A tyrosine that offers both a ring to pack against and a hydroxyl for hydrogen bonding marks this site on an N-acetyltransferase from an unclassified Dysgonomonas. The binder is a 70-residue, three-helix minibinder. Every structure and outcome here is a model's prediction, with no experiment behind it.

Target sequence: MIIRQEKEQDYAEIYNLIKTAFETAKVKDGDEQDFAVKLRAGETYIPELALVGEKGGKLVGHIMFTKLNINTPDGIIETLLLAPIAVLLEYRNQRVGSLLIKKGFELAKKMGYTAVFLCGDPAYYNRFGFRATTEFGILNDCGIPDQYVLTCELTDNALQGIKGTVTLQ

Starting binder: MSPERQRLALKIARGSNNWKEEDNEPDPVLQALYDEFLRIYKNRDSLSEEERERLEELAREIIRRHFGEQ

Folding the sequences together gives this model.
Amino acid sequence: MIIRQEKEQDYAEIYNLIKTAFETAKVKDGDEQDFAVKLRAGETYIPELALVGEKGGKLVGHIMFTKLNINTPDGIIETLLLAPIAVLLEYRNQRVGSLLIKKGFELAKKMGYTAVFLCGDPAYYNRFGFRATTEFGILNDCGIPDQYVLTCELTDNALQGIKGTVTLQ
Amino acid sequence: MSPERQRLALKIARGSNNWKEEDNEPDPVLQALYDEFLRIYKNRDSLSEEERERLEELAREIIRRHFGEQ
């Protein structure tokens, strides 16, 4: 599988990939494909961290990391939000999602980012180093219970001593 | 929290929990919670205090259920 930055020529296929991937979700009639389009048009978009997984000329997975701020008394710390992530049903449990996450971490670290946030199941995401943001002393104003707002340090101790609040924008 | 931010939280929660094969099974209880949320959300510009409180309750319950809490 090839993991690469998305290109404008991919946008129609990515839209259908996300729509198709979420049609098999626990809840029908989602709009995650439209959310991805909105993020791409917004101020938090980072082209280098919007990635596709490709197999045999077909896009089988997509991930976005977008800008997310921690608000502290000393100013704003720019970090990343991981969402959405989409994998076609027939390609799940083949490490497509894991490879997308790991490649995104590698690229984000090279770009100077020190942490990634997501909203998810700690029992699953702990394997990538995600832990509840409150374990780092960061307050959660996302409207999501504390145990599900997770962060992963990309560099050692990046969040140590940070006193701040994370919120969704 | 505004209704718009609650809606965003739901999108993000769903968007990080739909790439594993086990996330493919329909969940009628979760669907019903979403249906009620979206029905109230349609009128988000003119909600009563009771309706705003109900949206907050629904959003919390939807998110807890996405992540496996009962």

That tyrosine is target Tyr125. Binder helix 1 lies against it and neighboring nonpolar residues, helix 2 meets the target loop around Val27, and helix 3 reaches target Tyr148. Each step modifies the running best, initially the starting binder.

S16Y with Y34F, when placed in the running best, shifts predicted binding very unfavorably. Binder Ser16 hydrogen-bonds to the backbone of target Cys119, and binder Tyr34 rests on target Val27. The variant has no reliable pose; a ring may not fit where serine sits, though neither swap is tested alone.

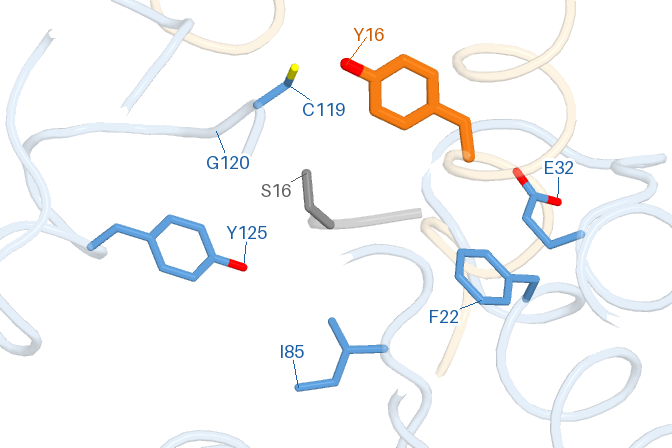
S16Y laid onto the earlier pose near target Cys119 and Tyr125, with the old side chain gray, the new orange and target residues blue. These views use one predicted model apiece and draw its polar contacts as dashes; only those that persist from model to model count as bonds in the text.

W19G, N24Q and E25F within the binding region strongly disfavor predicted binding. Binder Trp19 nestles among target Ile85, Val87, Tyr124 and Tyr125, while binder Asn24 meets target Thr24 and binder Glu25 grazes target Lys26. The model cannot place the variant, leaving the cause open.

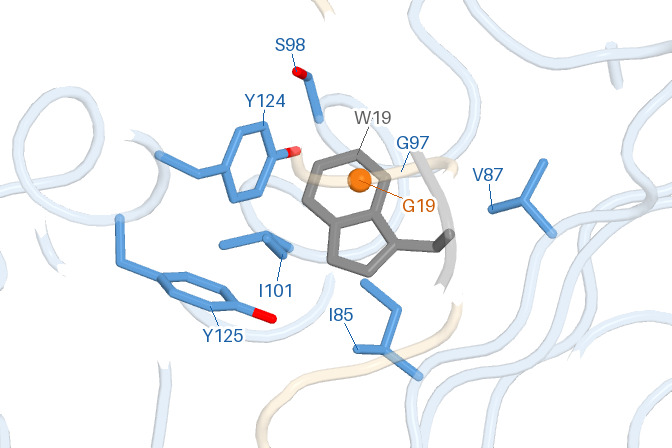
W19G among target Ile85, Val87, Tyr124 and Tyr125.

The short version for S16K, E21G and R64K: worse predicted binding. No dependable pose emerges. The swaps remove the side chains that hydrogen-bond to target Cys119 and Asn93, and lysine, like tyrosine, may be too large for binder position 16.

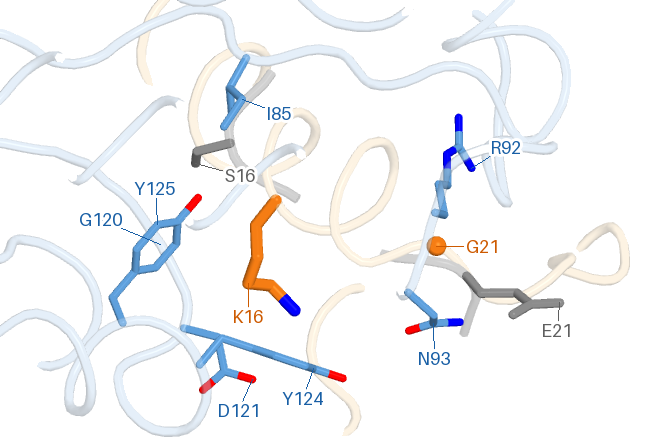
S16K and E21G near target Asn93, Asp121 and Tyr125.

In this model, R14H, N18Q and E22D appear to leave the binder far worse at binding. Binder Arg14 forms a salt bridge with target Glu32, and binder Asn18 hydrogen-bonds to the backbone of target Ala21. Glutamine's extra length might spoil that fit, but the new placement is uncertain.

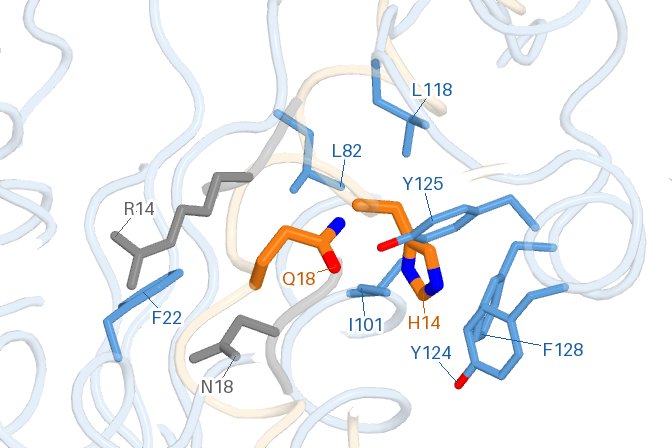
R14H and N18Q laid onto the earlier pose, with target Phe22, Tyr124 and Tyr125.

R14N, N18E and E22S, when placed in the running best, shift computed binding sharply for the worse. The same contacts are at stake, again without a trustworthy pose. Glutamate may put an unwelcome charge against target Phe22.

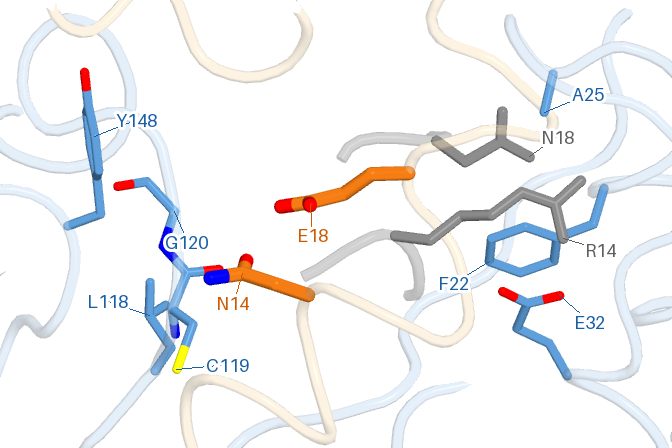
N18E and R14N laid onto the earlier pose, with target Phe22, Ala25 and Glu32.

W19M, E21L and F67M strongly disfavor modelled binding. Flexible methionines replace two binder rings, including Phe67 against target Gly120 and Tyr148, and leucine cannot keep the hydrogen bond to target Asn93. With the complex unresolved, any of these could matter.

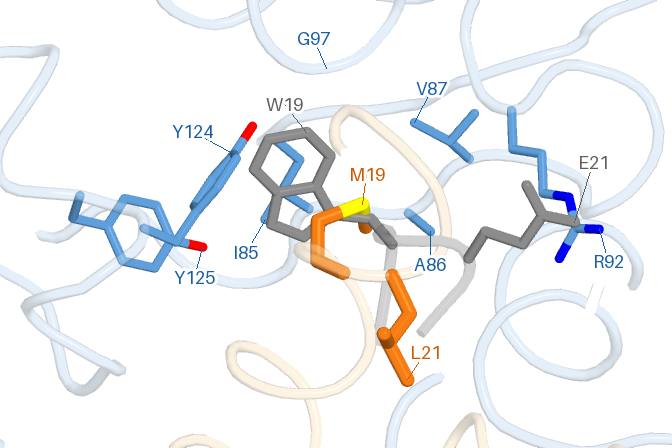
W19M and E21L near target Val87, Arg92 and Tyr124.

The short version for K20A, P26L and R64L: much worse binding is expected. Binder Lys20 lies on target Tyr124, while the other two positions hardly reach the target. No clear pose results; lost packing or a looser loop without proline could be responsible.

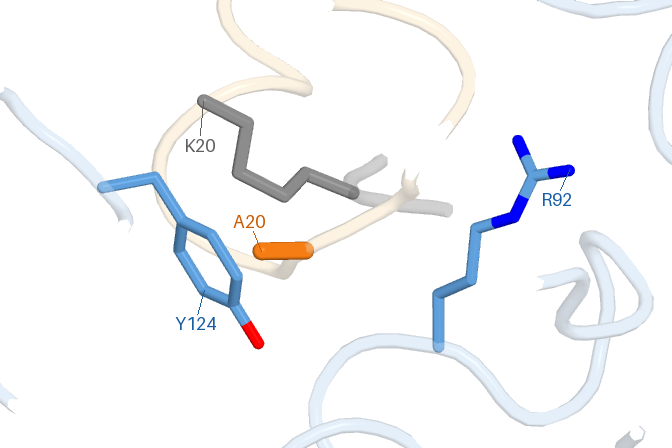
K20A beside target Arg92 and Tyr124.

In this model, M1Q and W19G appear to leave the binder better at binding, and both carry forward. Binder Gln1 only brushes target Gly143, where methionine packed, and glycine gives up tryptophan's extensive packing. Binder Arg14 trades a hydrogen bond to target Val27 for a salt bridge with target Asp29. These contacts do not readily explain the gain, but Trp19 is evidently dispensable here.

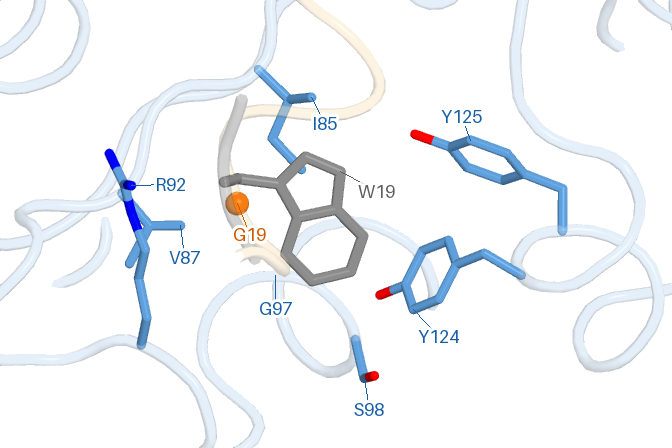
W19G with target Val87, Arg92, Tyr124 and Tyr125.

N18D and N24I, when placed in the new running best, shift predicted binding very unfavorably. The two asparagines hydrogen-bond to target Ala21 and Thr24, respectively. Neither replacement side chain normally donates a hydrogen bond, which may be why no convincing pose appears.

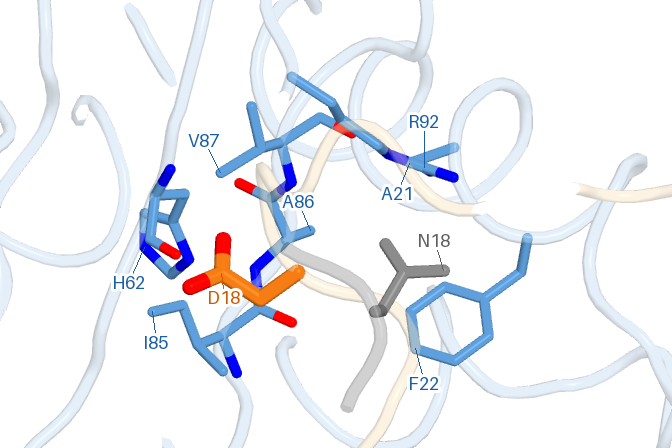
N18D laid onto the earlier pose near target Ala21, Phe22 and Arg92.

E21D, N24Q and H66F within the binding region disfavor computed binding. Binder Asp21, like the glutamate before it, only skims target Asn93. Binder Gln24 loses the hydrogen bond to target Thr24 and leans on target Lys26, as does binder Phe66. The new packing may not repay the lost bond.

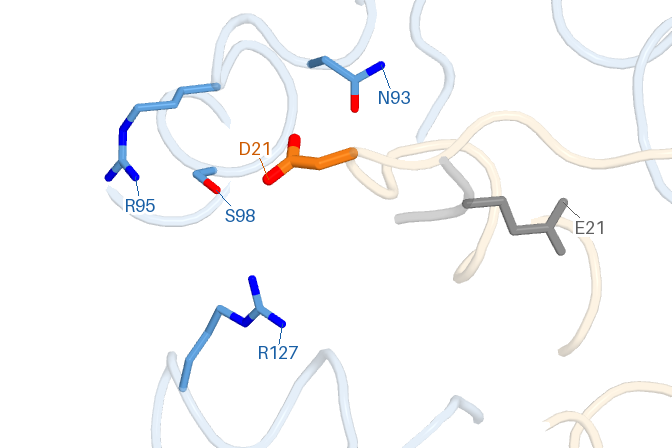
E21D near target Asn93 and Arg95, with the old binder laid onto the new pose.

The short version for R5G, A9P and F67L: far worse predicted binding, with no settled pose. Glycine removes binder Arg5's salt bridge to target Asp141, and leucine removes the ring against target Tyr148. Proline probably distorts helix 1 where binder Ala9 meets target Cys142 and Ile144.

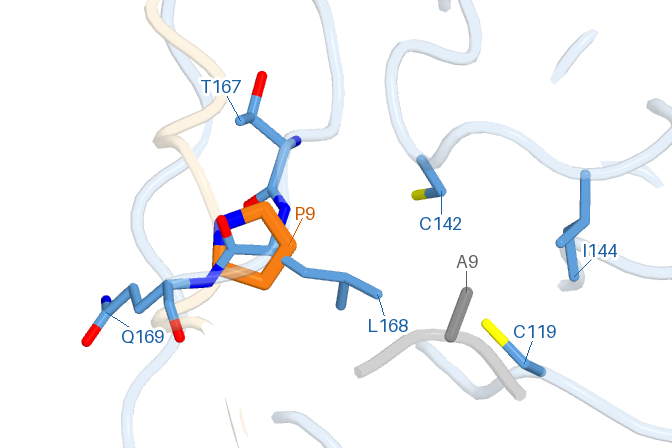
A9P laid onto the earlier pose near target Cys142 and Ile144.

In this model, R5I, L8D and E21K appear to leave the binder much worse at binding. Its placement is unreliable, but isoleucine cannot pair with target Asp141. Replacing binder Leu8 with aspartate also brings charge toward target Phe35 and Leu168, plausibly a costly burial.

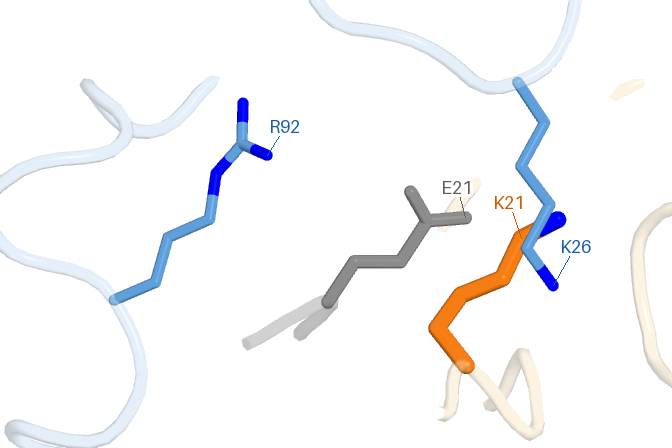
E21K laid onto the earlier pose, with target Lys26 and Arg92.

S16Y, E22D and P26A, when placed in the running best, shift modelled binding steeply downward. Binder Glu22 and Pro26 are peripheral, whereas Ser16 bonds to target Cys119 and sits against target Tyr125. Crowding is again a reasonable guess, with no firm pose to confirm it.

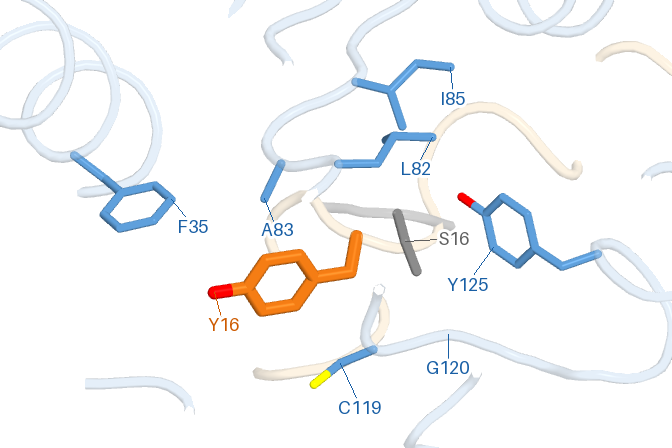
S16Y among target Ile85, Cys119 and Tyr125.

G19A, E25M and I63F strongly disfavor predicted binding. Binder Gly19 and Glu25 make only glancing contact, while Ile63 fits against target Ile144 and Tyr148. A rigid ring might disrupt that fit, but the variant cannot be placed with confidence.

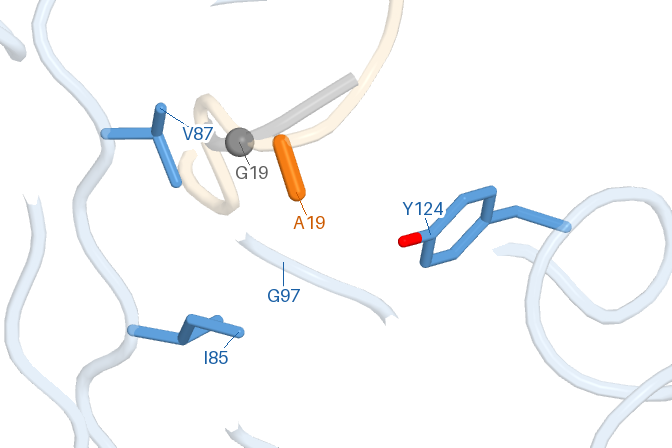
G19A near target Ile85, Val87 and Tyr124.

The short version for K11R and N24E: much worse computed binding. Binder Arg11 stays on target Phe35 but lacks lysine's salt bridges to target Asp29 and Asp31, suggesting that geometry matters as well as charge. Binder Glu24 loses the hydrogen bond to target Thr24, and binder Ala9 comes off target Ile144.

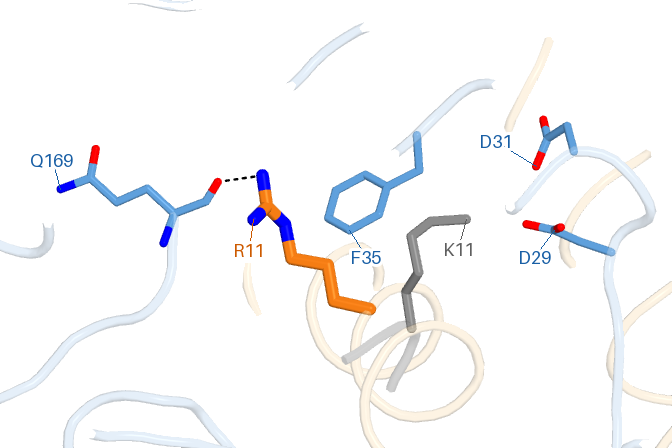
K11R beside target Asp29, Asp31 and Phe35.

In this model, N18V and L30W appear to leave the binder far worse at binding. Valine's side chain cannot hydrogen-bond to target Ala21, and tryptophan may be too bulky where binder Leu30 meets target Lys26 and Val27. There is no credible pose to check either idea.

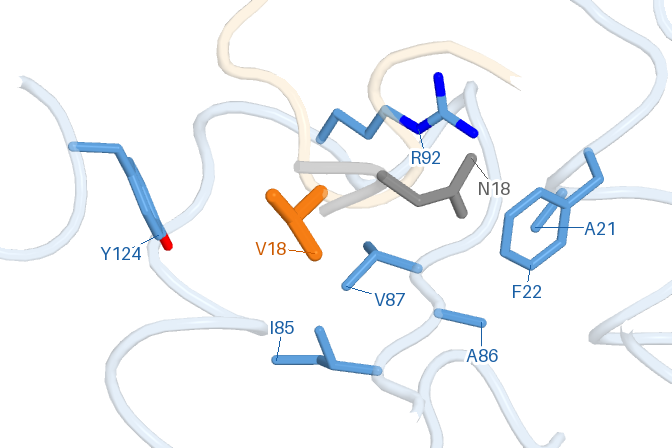
N18V near target Ala21, Phe22 and Arg92.

R14F, E21D and N24Q, when placed in the running best, shift predicted binding very favorably, and all three carry forward. Binder Phe14 keeps arginine's packing on target Val27 without its salt bridges. Binder Asp21 turns a faint contact into hydrogen bonds with the backbone of target Asn93 and Arg95, a role that suits a short carboxylate, while binder Gln24 largely lets go of target Thr24. Elsewhere, binder Gln6 gains a hydrogen bond to target Gly143, and binder Leu10 reaches target Ile144. E21D and N24Q fare worse alongside H66F, so the difference lies in adding Phe14, keeping His66, or both.

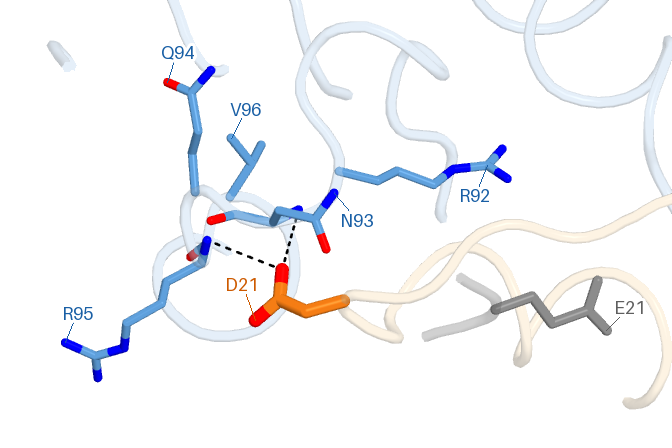
E21D near target Arg92, Asn93 and Arg95, with the old binder laid onto the new pose.

G19I, Y34F and H66Y within the binding region disfavor modelled binding. Binder Ile19 gains packing on target Ile85 and Val87 but loses glycine's backbone hydrogen bond to target Tyr124. Binder Phe34 lacks the hydroxyl that bonds to target Asp29, while binder Tyr66 adds contact with target Val27. The contacts just gained by binder Gln6 and Leu10 disappear, so the added bulk may unseat helix 1.

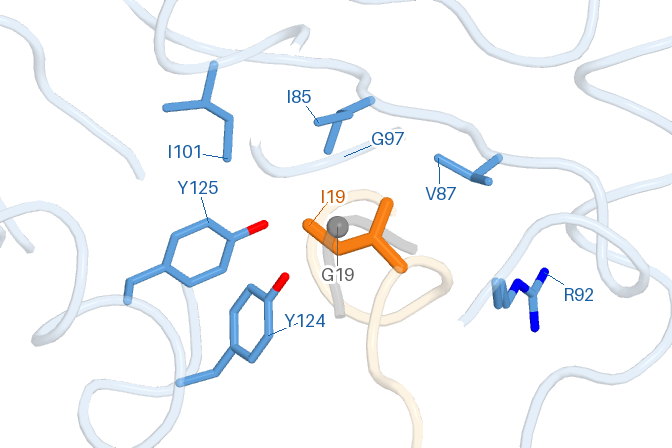
G19I among target Ile85, Val87, Tyr124 and Tyr125.

The overall best carries M1Q, R14F, W19G, E21D and N24Q. It is predicted to bind far better than the start, with a confidently modelled interface.

Final binder: QSPERQRLALKIAFGSNNGKDEDQEPDPVLQALYDEFLRIYKNRDSLSEEERERLEELAREIIRRHFGEQ

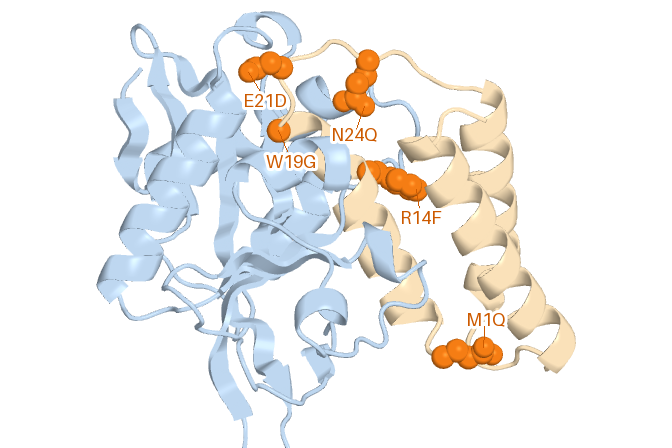
The final complex, with the target pale blue, the binder pale orange and side chains that differ from the start as orange spheres.

The predictions favor a helix 1 with a nonpolar center and charged edges. Binder Leu8, Ala9 and Ile12 cover target Phe35, Leu81, Ile144 and Leu168, while binder Arg5, Arg7 and Lys11 pair with the target's Asp141, Asp29 and Asp31. Farther along, the favored binder has a small serine at 16, a neutral asparagine at 18, glycine at 19, lysine at 20 against target Asp121 and Tyr124, and aspartate at 21 in combination with phenylalanine at 14. On the flanks, binder Leu30, Tyr34 and His66 hold the target loop from Lys26 to Asp29, and nonpolar binder Ile63 and Phe67 cover target Tyr148.

The predictions disfavor designs with bulk at binder position 16, replacements for Asn18, proline in helix 1 or charge at position 8, and filling the space at 19 does not guarantee a gain. Because every step combines swaps, these preferences for individual positions remain inferences.